Engineer: The target is an arsenate reductase from Mortierellaceae, possibly just one domain of it, and the binder is a 94-residue minibinder.

Target sequence: MAGSLTIYHNPSCSKSREAKNYLDQEATTKGFQLEVIEYLKDSPSPEQIKQILGFLVEGKGDGEDEQAVYGKFLRNNSGVSTTQEVLESLGEHCANMQRPIVVNWAANKAVVCRK

Starting design: QPLTRKQEEDQAEAFILDVVEDGEIDPDQRAVLAEMIARVKSSEDRRLIRRAIRLVESDPSPENRRRALRLLRRVMSSPANRRILIRLLERLAQ

This is the structural model for those sequences.
Amino acid sequence: MAGSLTIYHNPSCSKSREAKNYLDQEATTKGFQLEVIEYLKDSPSPEQIKQILGFLVEGKGDGEDEQAVYGKFLRNNSGVSTTQEVLESLGEHCANMQRPIVVNWAANKAVVCRK
Amino acid sequence: QPLTRKQEEDQAEAFILDVVEDGEIDPDQRAVLAEMIARVKSSEDRRLIRRAIRLVESDPSPENRRRALRLLRRVMSSPANRRILIRLLERLAQ
């Protein structure tokens, strides 16, 4: 059984392209599948957003509070502190979603890959 | 299949947020903006693009980045300008 990762990708963003190129090479080298979702065309569902946020919260550092995690998920998210506020922001513009985000659905892990 | 109006607006919004986000314009973004200036028909809209570039490149304070974003949003309120941008971004993504 080959593992799989999902990248929520914006091909117009250089940081997103860099991460995808790295993961394309890793997928070939290590034999896992990379699913690429252009979230501006195929936005994650509210349920998927809730799941990804949960993965990010579960994986947060000990000194990081939950509100900082919501800030990582959105681009310019001052004051957002709840899942519902994240969903409302993305409903206005899915462009507000941070990118890229990499999800391992089998392991219930997610990371924002900015730098 | 062609993008919906909402998808066009989101594509344009994502790009202009990228232009102002880090206080400098990366070379791919700069090339797209230069091509926009060559193709956008409205002289006022071309002026707004040039002004936004100057704000980010000369003094990218948080205030100037917000001002540049407002100018670019005015440019992208035009469906014709959004379509020009989207074609350029499709070429970049290839």

Where does the binder sit?

Analyst: Its first helix lies along target L40, K41, R75, R99, R114 and the stretch from E92 to A95. Other parts reach target P11, S12, S14 and R17. All structures and outcomes here are computed, not measured.

Engineer: What does D26E do, in a binder loop?

Analyst: It is predicted to improve binding greatly and becomes the working design. Both acids hydrogen-bond to target S14, so the longer glutamate may simply reach it more comfortably. Elsewhere, binder E13 gains contact with target H93, while binder L89 eases away from target S12.

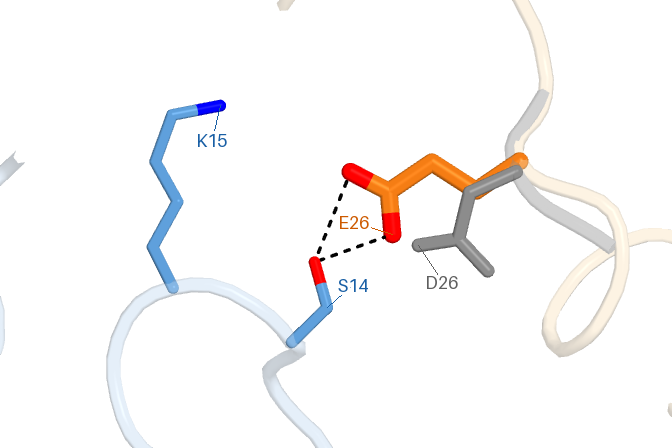
D26E near target S14 and K15, with the old side chain gray, the new one orange and target residues blue. These views use one predicted model apiece and draw its polar contacts as dashes; the text follows the consensus of the predictions, so the two can differ.

Engineer: And L17Y in helix 1, together with E26K?

Analyst: That candidate underperforms badly in silico. Leucine touches target R75 and A95, whereas tyrosine keeps only R75. Lysine gives up the hydrogen bond to target S14, and binder A14 loses its backbone bond to R75. Either substitution could be responsible.

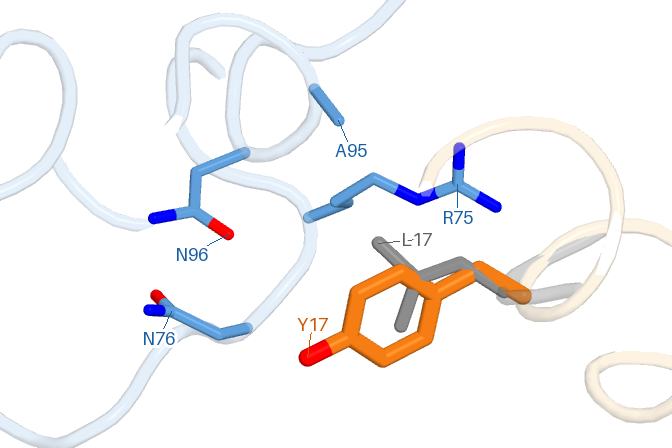
L17Y with target R75, N76, A95 and N96.

Engineer: What about E26N alone?

Analyst: It is predicted to bind more weakly. Asparagine only grazes target S14, where glutamate forms a hydrogen bond. A shorter, neutral side chain is probably a poorer partner for that hydroxyl.

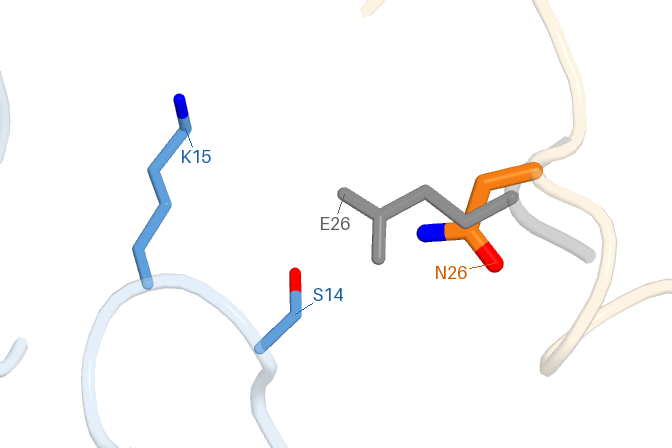
E26N beside target S14 and K15.

Engineer: How do D10N in helix 1 and D22R in the loop fare?

Analyst: Together they are predicted to impair binding. Binder position 10 trades its hydrogen bond with target H93 for one with the L40 backbone. Arginine replaces a salt bridge to target K15 with a nearby like charge. Repulsion is plausible, though its share is unknown.

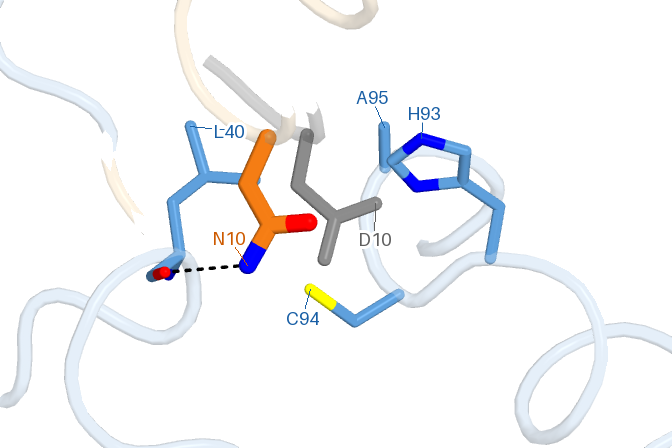
D10N among target L40, H93, C94 and A95.

Engineer: Suppose two acids become amides, with E13Q and D22N?

Analyst: The pair underperforms in silico. Glutamine, in helix 1, keeps target A95 but loses H93, and asparagine drops the salt bridge to target K15. Binder D10 also loses its bond to H93, so several losses may contribute.

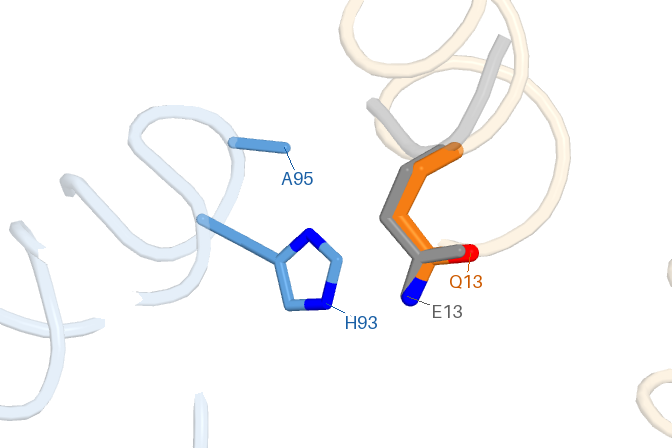
E13Q with target H93 and A95.

Engineer: What happens with A14E, in helix 1?

Analyst: It is predicted to bind far more weakly. Alanine nestles against target L40 and A95, its backbone bonded to R75. Glutamate adds hydrogen bonds to target N10 and Y39 and salt bridges to R75 and R99, but binder E21 loses its own bridge to R99. The new bonds probably cannot repay the cost of crowding a charged group into this spot.

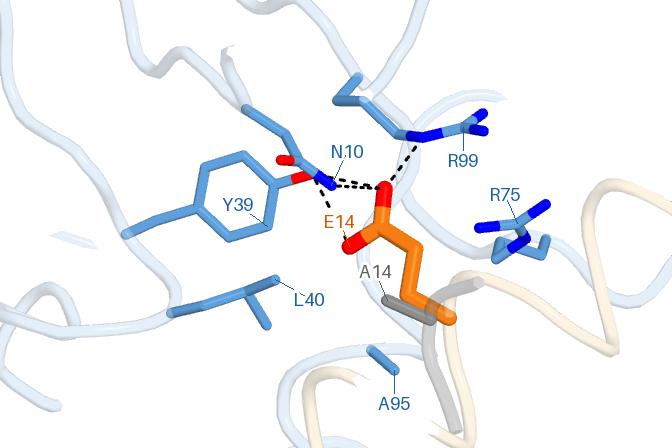
A14E among target N10, Y39, L40, R75, A95 and R99.

Engineer: And D18L, a turn further along?

Analyst: This is predicted to impair binding severely. Aspartate forms salt bridges with target R75 and R99, while leucine rests against S12 and C13 instead. That likely leaves the arginines short of a countercharge.

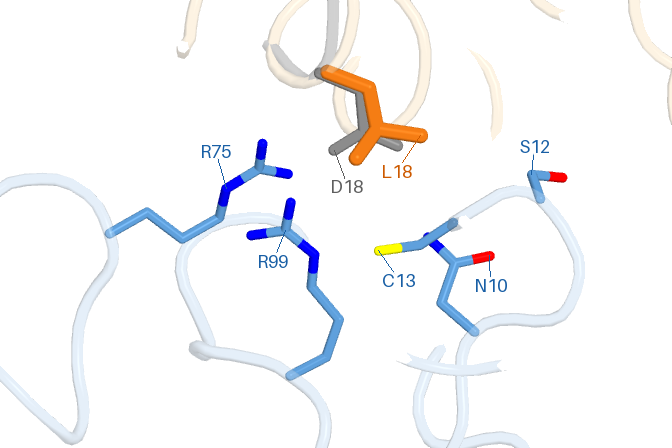
D18L with target N10, S12, C13, R75 and R99.

Engineer: What does L3V do, near the binder's N-terminus?

Analyst: The candidate underperforms in silico. Leucine leans on target K41, and valine makes no lasting contact. It seems too short to reach the lysine, whose hydrocarbon stem offers a nonpolar surface.

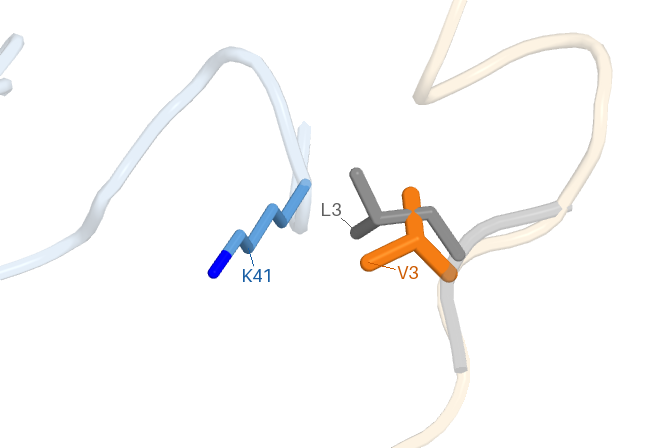
L3V beside target K41.

Engineer: How about L89Y, in helix 5?

Analyst: It is predicted to bind more weakly. Leucine only brushes target S12, and tyrosine makes fuller contact there, so the contacts don't explain this result.

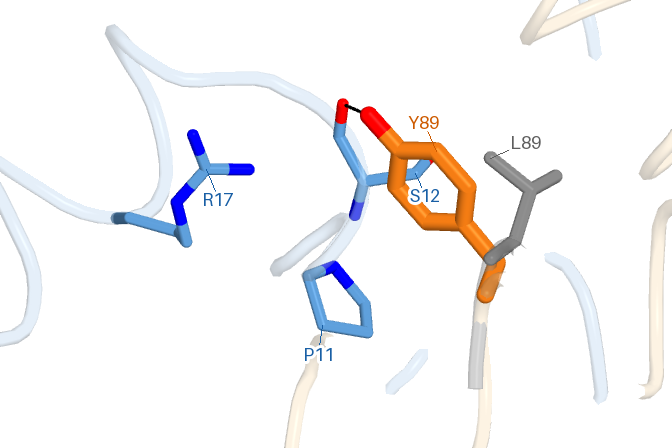
L89Y near target P11, S12 and R17.

Engineer: What comes of A14R?

Analyst: It underperforms by a wide margin in silico, and the complex can no longer be modelled reliably. Alanine's fit against target L40 and A95 presumably leaves little room, and arginine would also bring positive charge toward target R75 and R99.

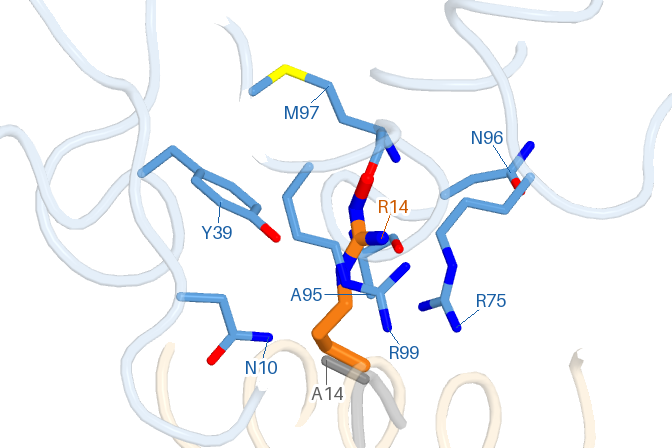
A14R with target N10, Y39, R75, A95 and R99.

Engineer: And E13Y combined with A14M?

Analyst: They are predicted to impair binding heavily. The original residues cover target L40, H93 and A95, but this candidate has no dependable placement. Crowding at binder position 14 would fit the earlier results, though tyrosine may contribute.

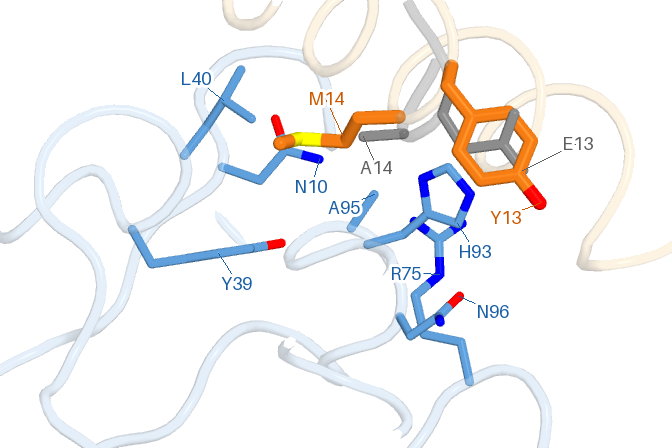
E13Y and A14M among target Y39, L40, R75, H93 and A95.

Engineer: What does D10E do?

Analyst: It is predicted to bind more tightly and joins E26 in the working design. Glutamate keeps aspartate's hydrogen bond to target H93 and its contact with C94. It also lies against H93 and bonds to the backbone of C94 and A95. The extra methylene apparently brings those backbone groups within reach.

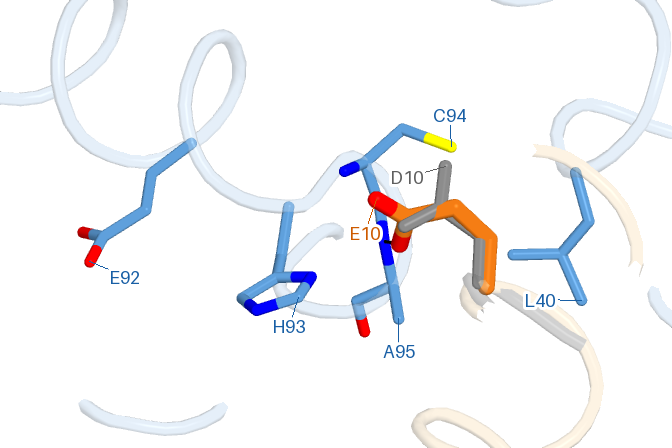
D10E with target L40, E92, H93, C94 and A95.

Engineer: How do A14V and E21R fare, both in helix 1?

Analyst: The candidate is predicted to bind much more weakly, and its placement is uncertain. Valine adds branching where alanine meets target L40. Arginine reverses the charge that bridges target R75, R99 and R114. Either could be enough.

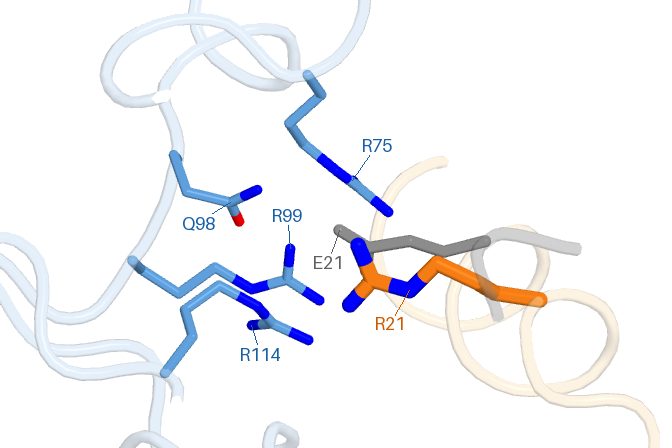
E21R with target R75, Q98, R99 and R114.

Engineer: What about Q11N in helix 1, with E26Q?

Analyst: They underperform in silico. Asparagine still touches target L40, as glutamine does, but binder position 26 loses its bond to target S14. Since Q26 matches glutamate's length, charge may matter there, although Q11N clouds the comparison.

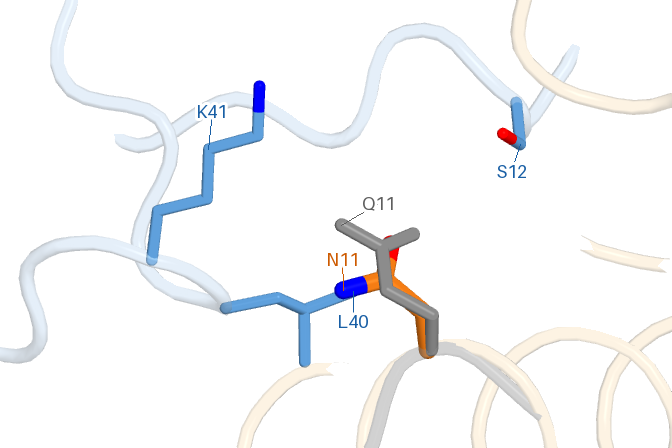
Q11N near target S12, L40 and K41.

Engineer: And E13W alongside D18Q?

Analyst: That combination is predicted to impair binding. Tryptophan retains target H93 and A95 and adds a hydrogen bond to N96. Glutamine abandons the salt bridges to target R75 and R99 for the S12 backbone and C13. The lost acid is the likelier cause, given D18L.

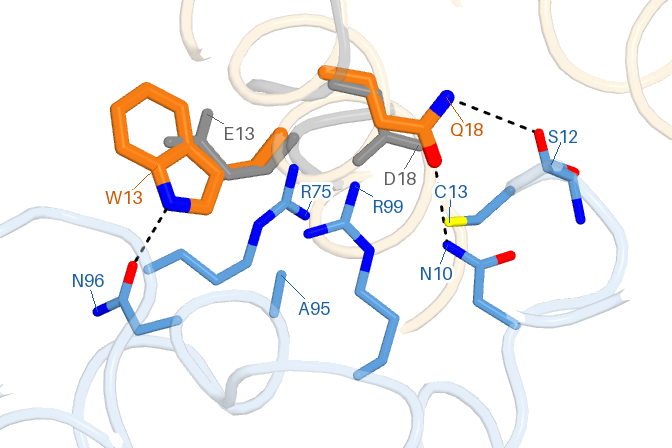
E13W and D18Q with target S12, C13, R75, A95, N96 and R99.

Engineer: What does Q11Y bring?

Analyst: Predicted binding is essentially unchanged, so the working design keeps glutamine. Tyrosine preserves the contact with target L40, touches K41 and hydrogen-bonds to E38. More contacts do not necessarily add up to a gain.

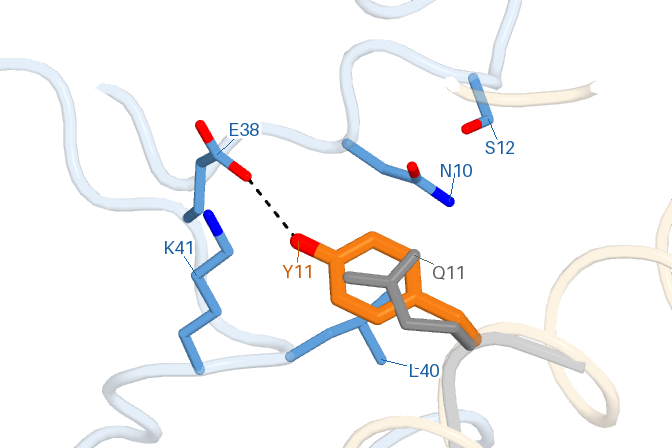
Q11Y beside target E38, L40 and K41.

Engineer: How does E13L do with I16A, its neighbor in helix 1?

Analyst: The pair outperforms in silico, and both enter the working design. Leucine meets the same target residues as glutamate, H93 and A95, and a nonpolar side chain may suit that ring and methyl group better. Neither isoleucine nor alanine at binder position 16 holds a contact with the target, but an indirect effect is possible, so the credit can't be assigned.

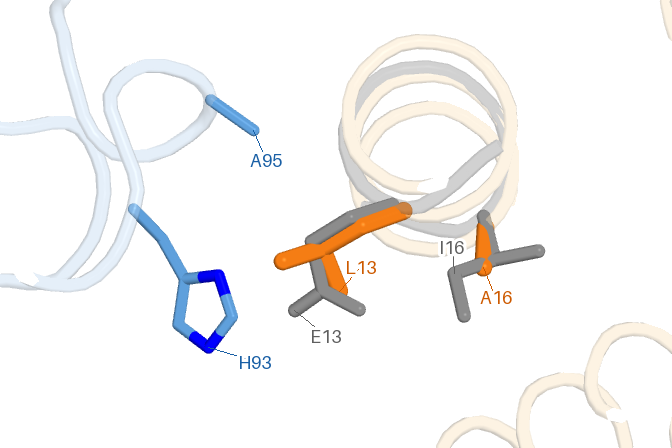
E13L and I16A with target H93 and A95.

Engineer: And E10S?

Analyst: It is predicted to bind more weakly. Glutamate's hydrogen bonds to target H93 and the C94 and A95 backbone disappear, and serine merely skims L40, C94 and A95. It looks too short to bridge the gap.

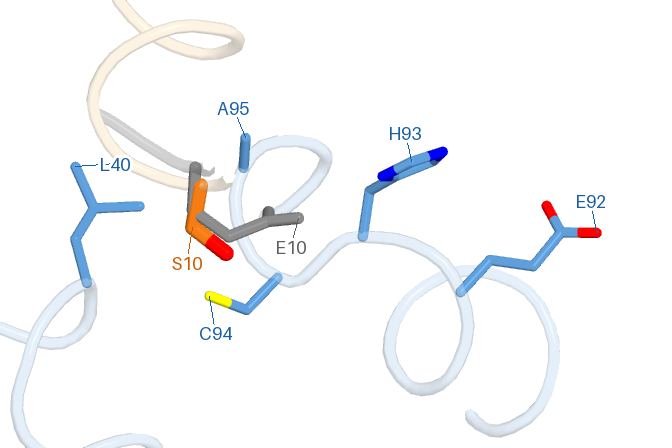
E10S among target L40, E92, H93, C94 and A95.

Engineer: Which design is best overall?

Analyst: The one carrying D10E, E13L, I16A and D26E. It is predicted to bind far more tightly than the start, with a confidently modelled interface.

Final design: QPLTRKQEEEQALAFALDVVEDGEIEPDQRAVLAEMIARVKSSEDRRLIRRAIRLVESDPSPENRRRALRLLRRVMSSPANRRILIRLLERLAQ

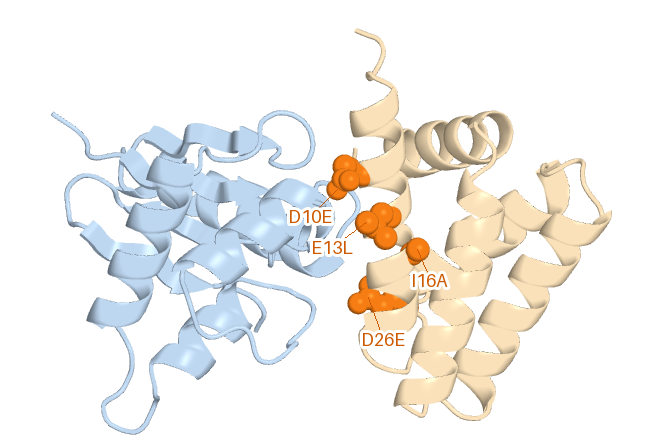
The final complex, with the target pale blue, the binder pale orange and side chains that differ from the start as orange spheres.

Engineer: So what does this target want from a binder?

Analyst: The predictions favor acids facing its basic residues. Binder D18 and E21 engage the cluster of target R75, R99 and R114, while binder D22 and D28 pair with target K15 and R17 respectively. Of these, only D18 is tested alone. They also favor glutamate over aspartate at binder position 10, against target H93 to A95, and at position 26, against target S14.

Nonpolar contacts complete the interface: binder L3 on target K41, L13 on target H93 and A95, and L17 on target R75 and A95. Binder position 14 does best as a small alanine beside target L40, while position 11 accepts glutamine or tyrosine. The predictions argue against enlarging position 14, shortening positions 3 or 10, placing tyrosine at 89, and neutralizing or reversing the acids that bond to the target.